The target is a glutamate synthase central-N domain-containing protein from Rhabditida, possibly a single domain of it.

Target sequence: MMLSYLQVLKRTTYKGWRTKVIDIVYPTQHDSKGLVPALDRICSEACAAALDGYQVIVLSDRRVCRQLVAISPLLALGAVHQCLLKQQLRMKVAFSMIIYG

Starting antibody Fv, numbered sequentially along each chain: VH: DVQLQESGPSLVKPSQTLSLTCSVTGDSISNDAWSWIRKFPGNRLEYMGYVLSERYASYNPSLKSRISITRDTSKNQYYLDLNSVTTEDTATYYCANYRMEYWGQGTLVTVSA VL: DIVLTQSPATLSVTPGNSVSLSCRASQSIDDELHWYQQKSHESPRLLIKYTSELLSGIPSRFSGSGSGTDFTLSINSVETEDFGMYFCQQRDTSPNTFGGGTKLEIK

This is the structural model for those sequences.
């Protein structure tokens, strides 16, 4: 099969730009109790990526399966956006999304 | 120039909580994320986790229910708490910023009865 | 967890000769591999970030290369101050992990 969009983005990204993939999934067994901790994890990873010098954050639900549920991509994006603003890191990163639906 | 210094006990008894402090000078701890790393006898390094803010921290799953990393921006310090220690937790503990460009000198903690 | 396997465990070299240290990841980490040096009684020192980006103040005899799963730290014309432990580290996938280290010692 062809290289994924993510593989192409990482291999051909402008010199000096780095891409971080953050999975927006959490264990199905956590049910409704898993949402807030998963959002906190995703926000923590995004802020850490910005500090580590990544310029592109990809929110991905590619790992969805029977054992892993996805957070709404819009909710995840909104949460990460607000987290980065609060930490004064928002201007350091751009977003892309990979949604398998 | 950012400087980090670990402080805390050098000896802790099994089942107790290991508590360490990292004092940071030369920058505000609110400007970065801050890590704890440990080096076991035999030169194996383990990344323990980091704290970003009062809400956001990330921990190595191998330590998950035993570890807490917190910060106090008014003192410009951050902390490691490791619960229920055993002799296998004997190591040299280092504080460092997230990118690990700045490291403390390390402090040896021995867990022994 | 991503396992980083460093080889050899010990490398003996005569000063002036060149060496290469290997770090292999259990899955692709793209170029997100970092190299540290730790001399006796010192804290680790970051040498190279992102596979090949040499930190300011690190001698140009150090270089890094690789991608995906196979990475190499090269030291051209080893000097006596280069002896010590070398660790690789990845931050691509949580938790961050280190390799087991390579000891560089005088032959």

Every structure and binding outcome here comes from computation, not from experiment.

Problem. The first step makes VH Y50S and VL R91Y in the starting design. VH Tyr50 hydrogen-bonds to target Ser44 and rests against Ala48, while VL Arg91 forms a salt bridge with target Asp52 and a backbone hydrogen bond to Lys20. What happens?

Solution. Predicted affinity falls sharply, and the starting design remains the current lead. No reliable pose emerges. Losing an aromatic ring, a charge pair or both could be responsible.

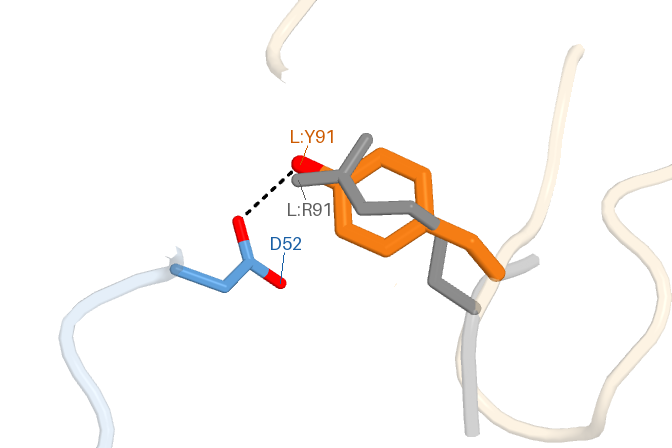
VL R91Y beside target Asp52, with the old side chain in gray, the new one in orange and the target in blue. Throughout, dashed lines are the polar contacts of just the one model drawn; the text goes by what most predictions agree on, which may be fewer bonds.

Problem. VH Arg99 lies against target Asp52, and the backbone of VL Asp92 hydrogen-bonds to target Lys20. What do VH R99Y and VL D92P do?

Solution. They lower predicted affinity. The complex is too uncertain to assign contacts, but tyrosine removes a positive charge beside an acid, and proline may distort the VL loop.

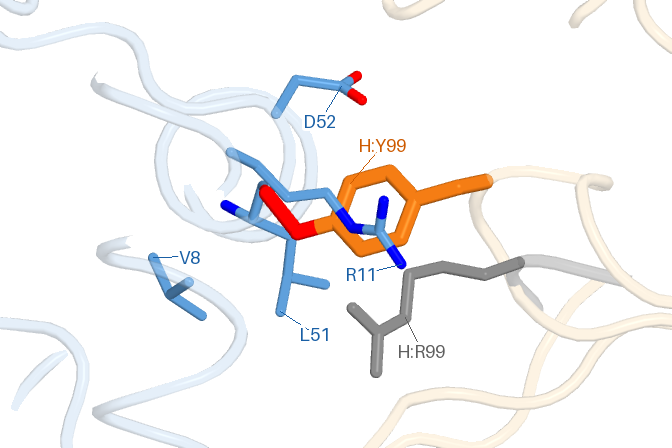
VH R99Y with target Val8, Arg11, Leu51 and Asp52.

Problem. This step combines VH S53P, VH R99L and VL D31G. The old residues respectively graze target Gln87, contact target Asp52 and form a salt bridge with target Arg18. How does it fare?

Solution. Predicted affinity drops steeply, with no dependable pose. Two charges that complement the target disappear, and proline and glycine may also alter the loops.

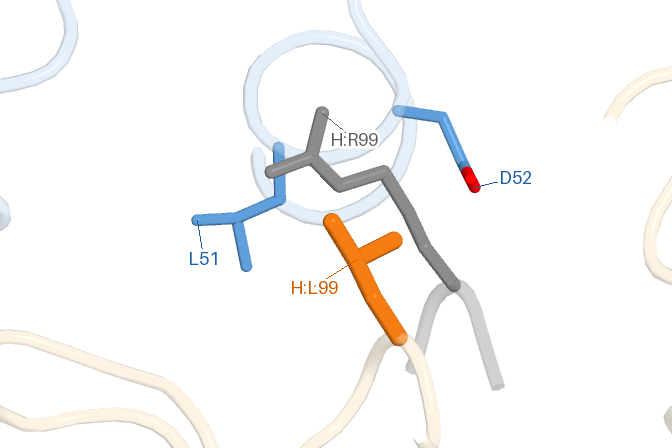
VH R99L with target Leu51 and Asp52.

Problem. VH Tyr56 spreads over target Asp40, Cys43, Ser44 and Cys83, and VL Arg91 pairs with target Asp52. What follows from VH Y56V and VL R91L?

Solution. The result is a large fall in predicted affinity. The binder's placement is uncertain, though valine probably cannot span the ring's patch, and leucine cannot form a salt bridge.

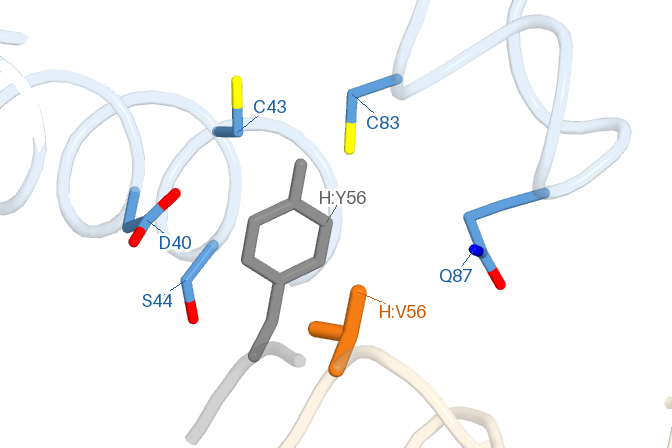
VH Y56V with target Asp40, Cys43, Ser44, Cys83 and Gln87.

Problem. VH Y50Q replaces the ring at target Ser44 and Ala48, and VL D30Q replaces the acid paired with target Lys10. How do two glutamines compare?

Solution. Predicted affinity falls far below the current lead's, and no clear pose appears. Glutamine can hydrogen-bond, but it supplies neither a flat ring nor a charge, which may explain the loss.

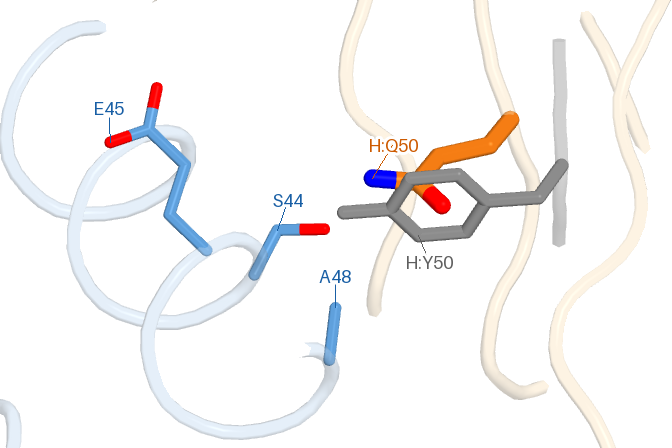
VH Y50Q with target Ser44, Glu45 and Ala48.

Problem. VH Y50F removes the hydroxyl beside target Ser44, while VH Y56L replaces the ring covering target Asp40, Cys43, Ser44 and Cys83. What is the effect?

Solution. Predicted affinity falls. VH Phe50 still meets target Ala48 but makes no hydrogen bonds to Ser44, and VH Leu56 shifts to target Cys47 and Gln87. VH Ser53 gains a hydrogen bond to target Gln87, while VH Arg55 loses its salt bridge to target Asp40. The polar contacts lost along this helix probably outweigh the gain.

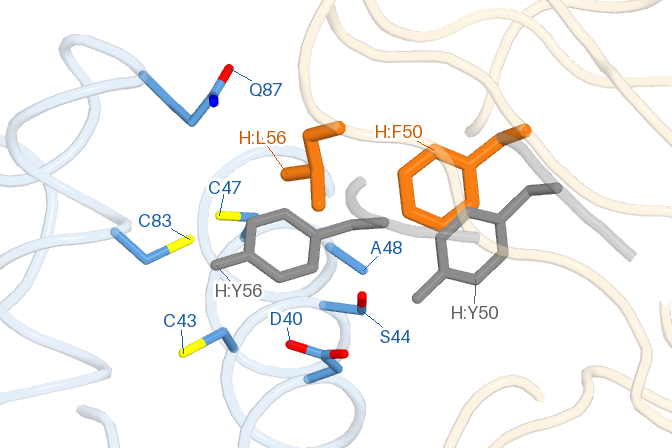
VH Y56L and Y50F with target Asp40, Cys43, Ser44, Cys47, Ala48, Cys83 and Gln87.

Problem. VH Asp32 brushes target Leu51, VH Tyr98 sits against target Ala48 and Asp52, and VL Asp31 pairs with target Arg18. What comes of VH D32L, VH Y98F and VL D31E?

Solution. Together they reduce predicted affinity, even though two of the mutations are conservative. Without a trustworthy pose, the contacts cannot explain why.

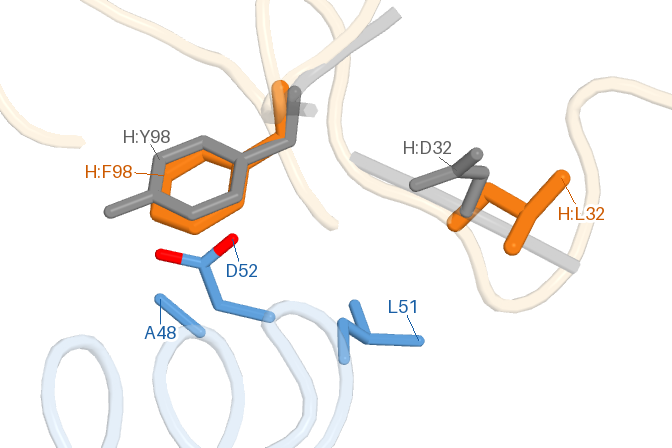
VH Y98F and D32L with target Ala48, Leu51 and Asp52.

Problem. VH Ser58 scarcely reaches target Ser44. VL Tyr50 leans on target Arg18 and hydrogen-bonds to the backbone and side chain of target Asp52. What happens with VH S58R and VL Y50H?

Solution. Predicted affinity rises, and this design becomes the current lead. VH Arg58 extends along target Arg41 and Ser44. VL His50 stays against target Arg18 but gives up the bonds to Asp52. Elsewhere, VL Glu32 gains a salt bridge to target Arg18, and VH Tyr50 loses one bond to target Ser44. The added packing and charge pair plausibly repay those losses, though neither mutation can be credited alone.

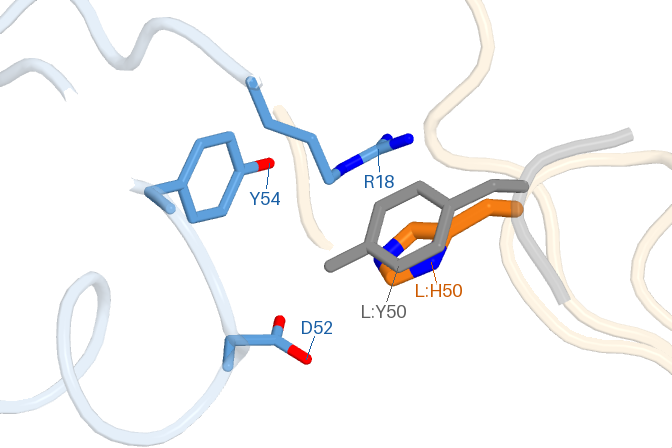
VL Y50H with target Arg18, Asp52 and Tyr54.

Problem. In the current lead, VH Leu52 touches target Cys47 and Gln87, and VH Ala57 only grazes target Ser44. How do VH L52I and A57H fare?

Solution. The pair raises predicted affinity and is carried forward. VH Ile52 contacts target Ser44 and Cys47, and the backbone of VH His57 hydrogen-bonds to that same serine. VH Arg55 and VH Tyr56 add packing against target Asp40 and Ser44 respectively, suggesting that the whole loop sits more snugly on the helix.

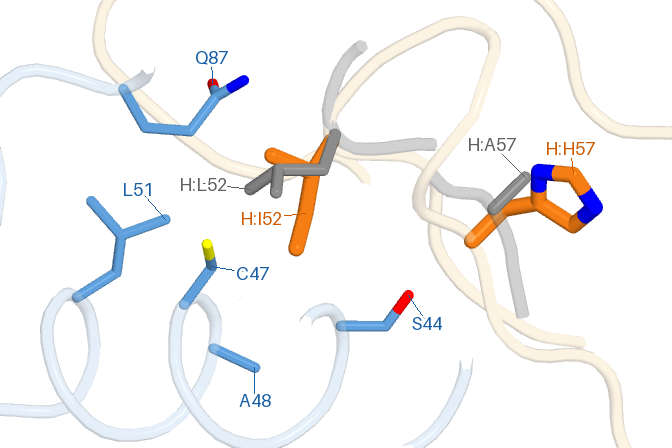
VH L52I and A57H with target Ser44, Cys47, Ala48, Leu51 and Gln87.

Problem. This step makes VH R55K, R58I and R99M. The first arginine pairs with target Asp40, the second lies along target Arg41 and Ser44, and the third contacts target Asp52 and hydrogen-bonds to the Leu51 backbone. What results?

Solution. Predicted affinity declines. VH Lys55 keeps the salt bridge, and VH Ile58 and Met99 keep the packing. However, the bond to target Leu51 disappears, as does the bridge from VL Glu32 to target Arg18. Similar packing apparently does not make up for these polar contacts.

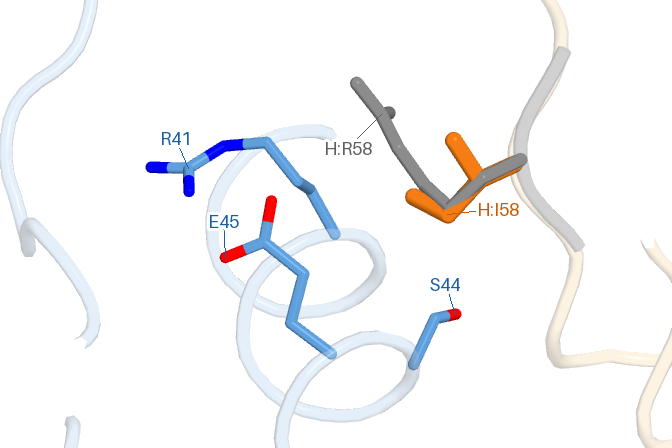
VH R58I with target Arg41, Ser44 and Glu45.

Problem. VH Ala33 lightly touches target Leu51, and VL Asp92 bonds through its backbone to target Lys20. What do VH A33S and VL D92S do?

Solution. A fall in predicted affinity follows. Both serines keep the old contacts, and VH Ile52 even reaches target Gln87, so the contacts leave this result unexplained.

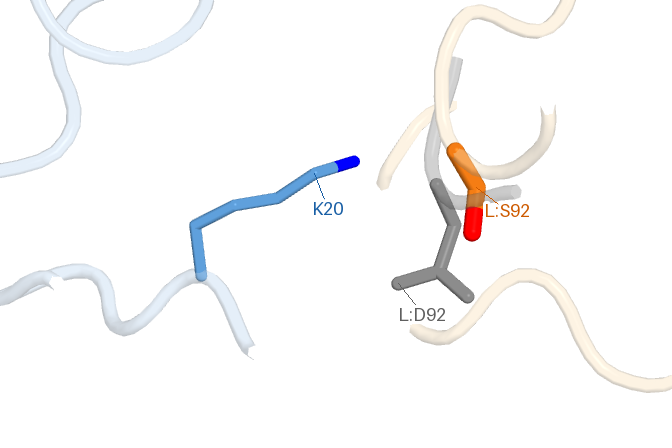
VL D92S with target Lys20.

Problem. VH Ser53 skims target Gln87, VH Arg55 pairs with target Asp40, and VH Tyr98 rests on target Ala48 and Asp52. What is the effect of VH S53G, R55Y and Y98D?

Solution. Predicted affinity plunges. VH Gly53 still skims target Gln87, VH Tyr55 turns to target Lys86, and VH Asp98 finds no stable partner. Some packing is gained nearby, but VH Tyr56 leaves target Asp40 and VL Glu32 loses its bridge to target Arg18. Lost salt bridges and a new acid near target Asp52 are likely causes.

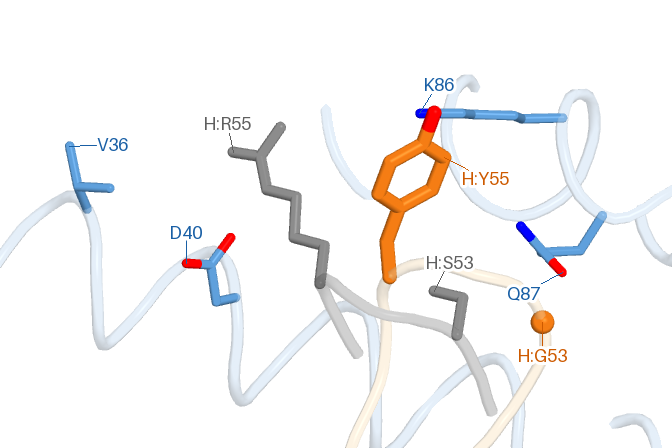
VH R55Y and S53G with target Val36, Asp40, Lys86 and Gln87.

Problem. VH Ile52 contacts target Ser44 and Cys47, VH Tyr56 covers target Asp40, Cys43, Ser44 and Cys83, and VL Arg91 engages target Lys20 and Asp52. How do VH I52T, VH Y56F and VL R91K compare?

Solution. They cut predicted affinity sharply. VL Lys91 keeps both interactions, but VH Thr52 loses target Ser44 and VH Phe56 loses target Asp40. Also gone are the packing of VH Arg55 against target Asp40, the bridge from VL Glu32 to target Arg18 and the bond from VL Asp92 to target Lys20. Several small losses seem to add up.

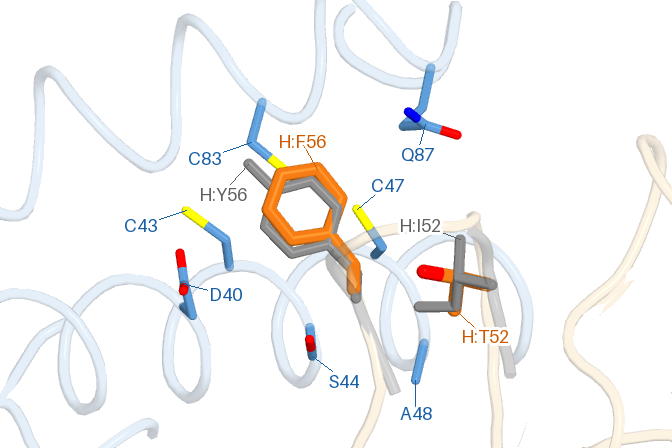
VH Y56F and I52T with target Asp40, Cys43, Ser44, Cys47, Ala48, Cys83 and Gln87.

Problem. VH His57 bonds through its backbone to target Ser44, VH Arg58 lies along target Arg41 and Ser44, and VL His50 touches target Arg18. What happens when VH R58D joins the reversions VH H57A and VL H50Y?

Solution. Predicted affinity falls steeply. VH Ala57 keeps the backbone bond, which therefore does not require histidine. VL Tyr50 regains its bonds to target Asp52, and VL Glu32 switches from target Arg18 to Lys20. VH Asp58 gives up the arginine's packing and sits near target Glu45, making repulsion a plausible contributor.

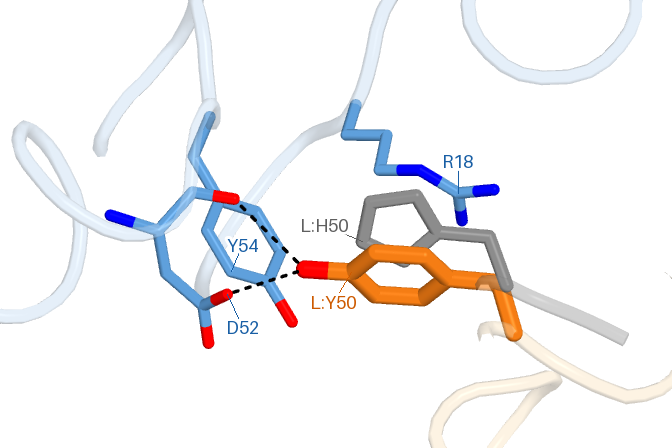
VL H50Y with target Arg18, Asp52 and Tyr54.

Problem. VH Tyr98 meets target Ala48 and Asp52, VL Asp92 has its backbone bond to target Lys20, and VL Pro95 makes no lasting target contact. What comes of VH Y98H, VL D92E and VL P95L?

Solution. Predicted affinity rises, and all three mutations enter the current lead. VH His98 hydrogen-bonds to target Asp52, and VH Ile52 spreads onto target Ala48 and Leu51. VL Glu92 only brushes target Lys20, and VL Leu95 has no steady partner. There are other costs: VH Asp32 approaches the like-charged target Asp52, VH Tyr56 leaves target Asp40, and VL Glu32 loses its bridge to target Arg18. The new bond and hydrophobic packing may outweigh these, and that bridge appears dispensable.

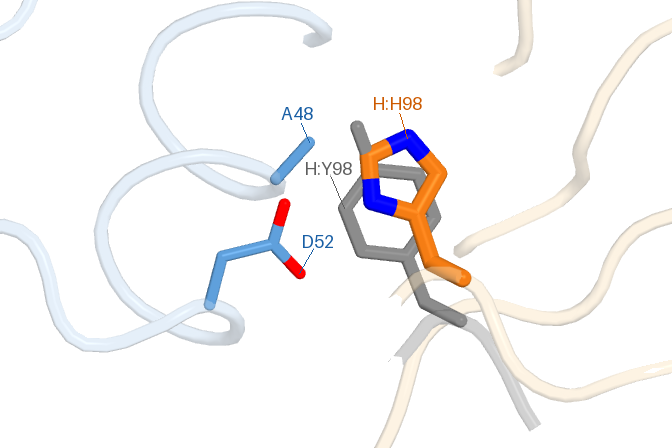
VH Y98H with target Ala48 and Asp52.

Problem. VH Arg58 contacts target Ser44 and the like-charged Arg41. VH Arg99 rests on target Asp52 and hydrogen-bonds to the backbones of Leu51 and Asp52. What do VH R58G and R99H do?

Solution. Predicted affinity falls, so the current lead stands. VH Gly58 makes no stable contact, VH His99 touches target Asp52 without either hydrogen bond, and VL Ser94 loses a bond to target Glu45. Any relief from repulsion seems worth less than the reach of the two arginines.

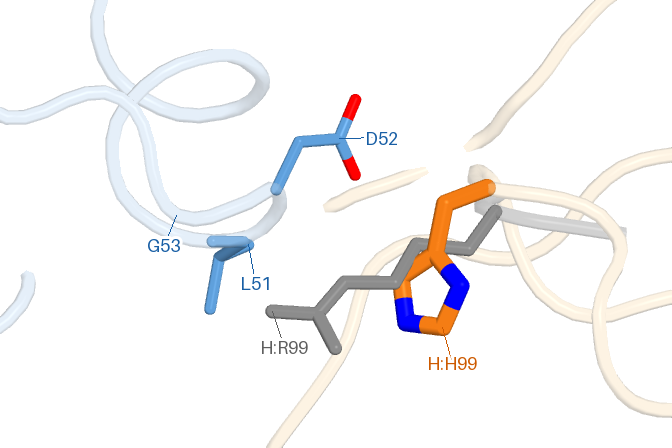
VH R99H with target Leu51, Asp52 and Gly53.

The best design overall carries VH L52I, A57H, S58R and Y98H with VL Y50H, D92E and P95L. Its predicted affinity is far above that of the starting design, and its interface is modelled with confidence.

Final sequence: VH: DVQLQESGPSLVKPSQTLSLTCSVTGDSISNDAWSWIRKFPGNRLEYMGYVISERYHRYNPSLKSRISITRDTSKNQYYLDLNSVTTEDTATYYCANHRMEYWGQGTLVTVSA VL: DIVLTQSPATLSVTPGNSVSLSCRASQSIDDELHWYQQKSHESPRLLIKHTSELLSGIPSRFSGSGSGTDFTLSINSVETEDFGMYFCQQRETSLNTFGGGTKLEIK

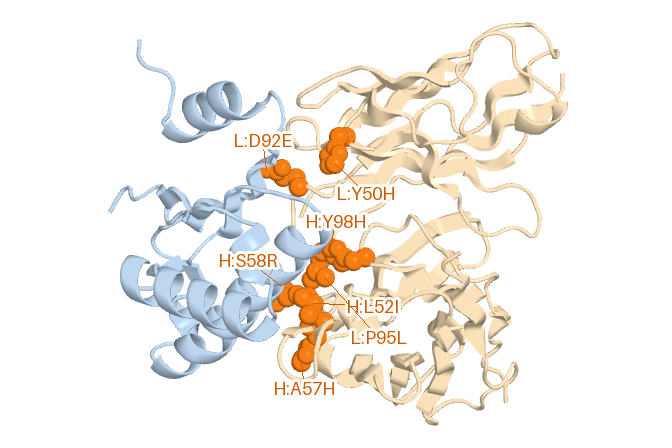
The whole final complex, with the target in pale blue, the binder in pale orange and side chains that differ from the start as orange spheres.

The predictions favor a binder that closely covers the target helix running from Asp40 to Asp52. At one end, VH Arg55 supplies a positive partner for target Asp40. Along the middle, the favored residues are tyrosines at VH 50 and 56, a branched hydrophobic side chain at VH 52 and a long arginine at VH 58, with a backbone bond from VH 57 to target Ser44. At the other end, target Asp52 is best surrounded by hydrogen-bond donors and positive charge, provided by VH His98, VH Arg99 and VL Arg91.

Away from that helix, the preferred charge reverses. VL Asp30 pairs with target Lys10, and VL Asp31 and Glu53 pair with target Arg18, which VL His50 also contacts. VL Glu32 and Ser94 add hydrogen bonds to target Tyr54 and Glu45 respectively.

Because every step changes several residues, the preferences at single positions remain inferences. With that caution, the predictions argue against trimming the tyrosines at VH 50 and 56, replacing the arginines around target Asp52, removing the charges that face target Lys10, Arg18 and Asp40, or placing acids at VH 58 and 98, near the target's own.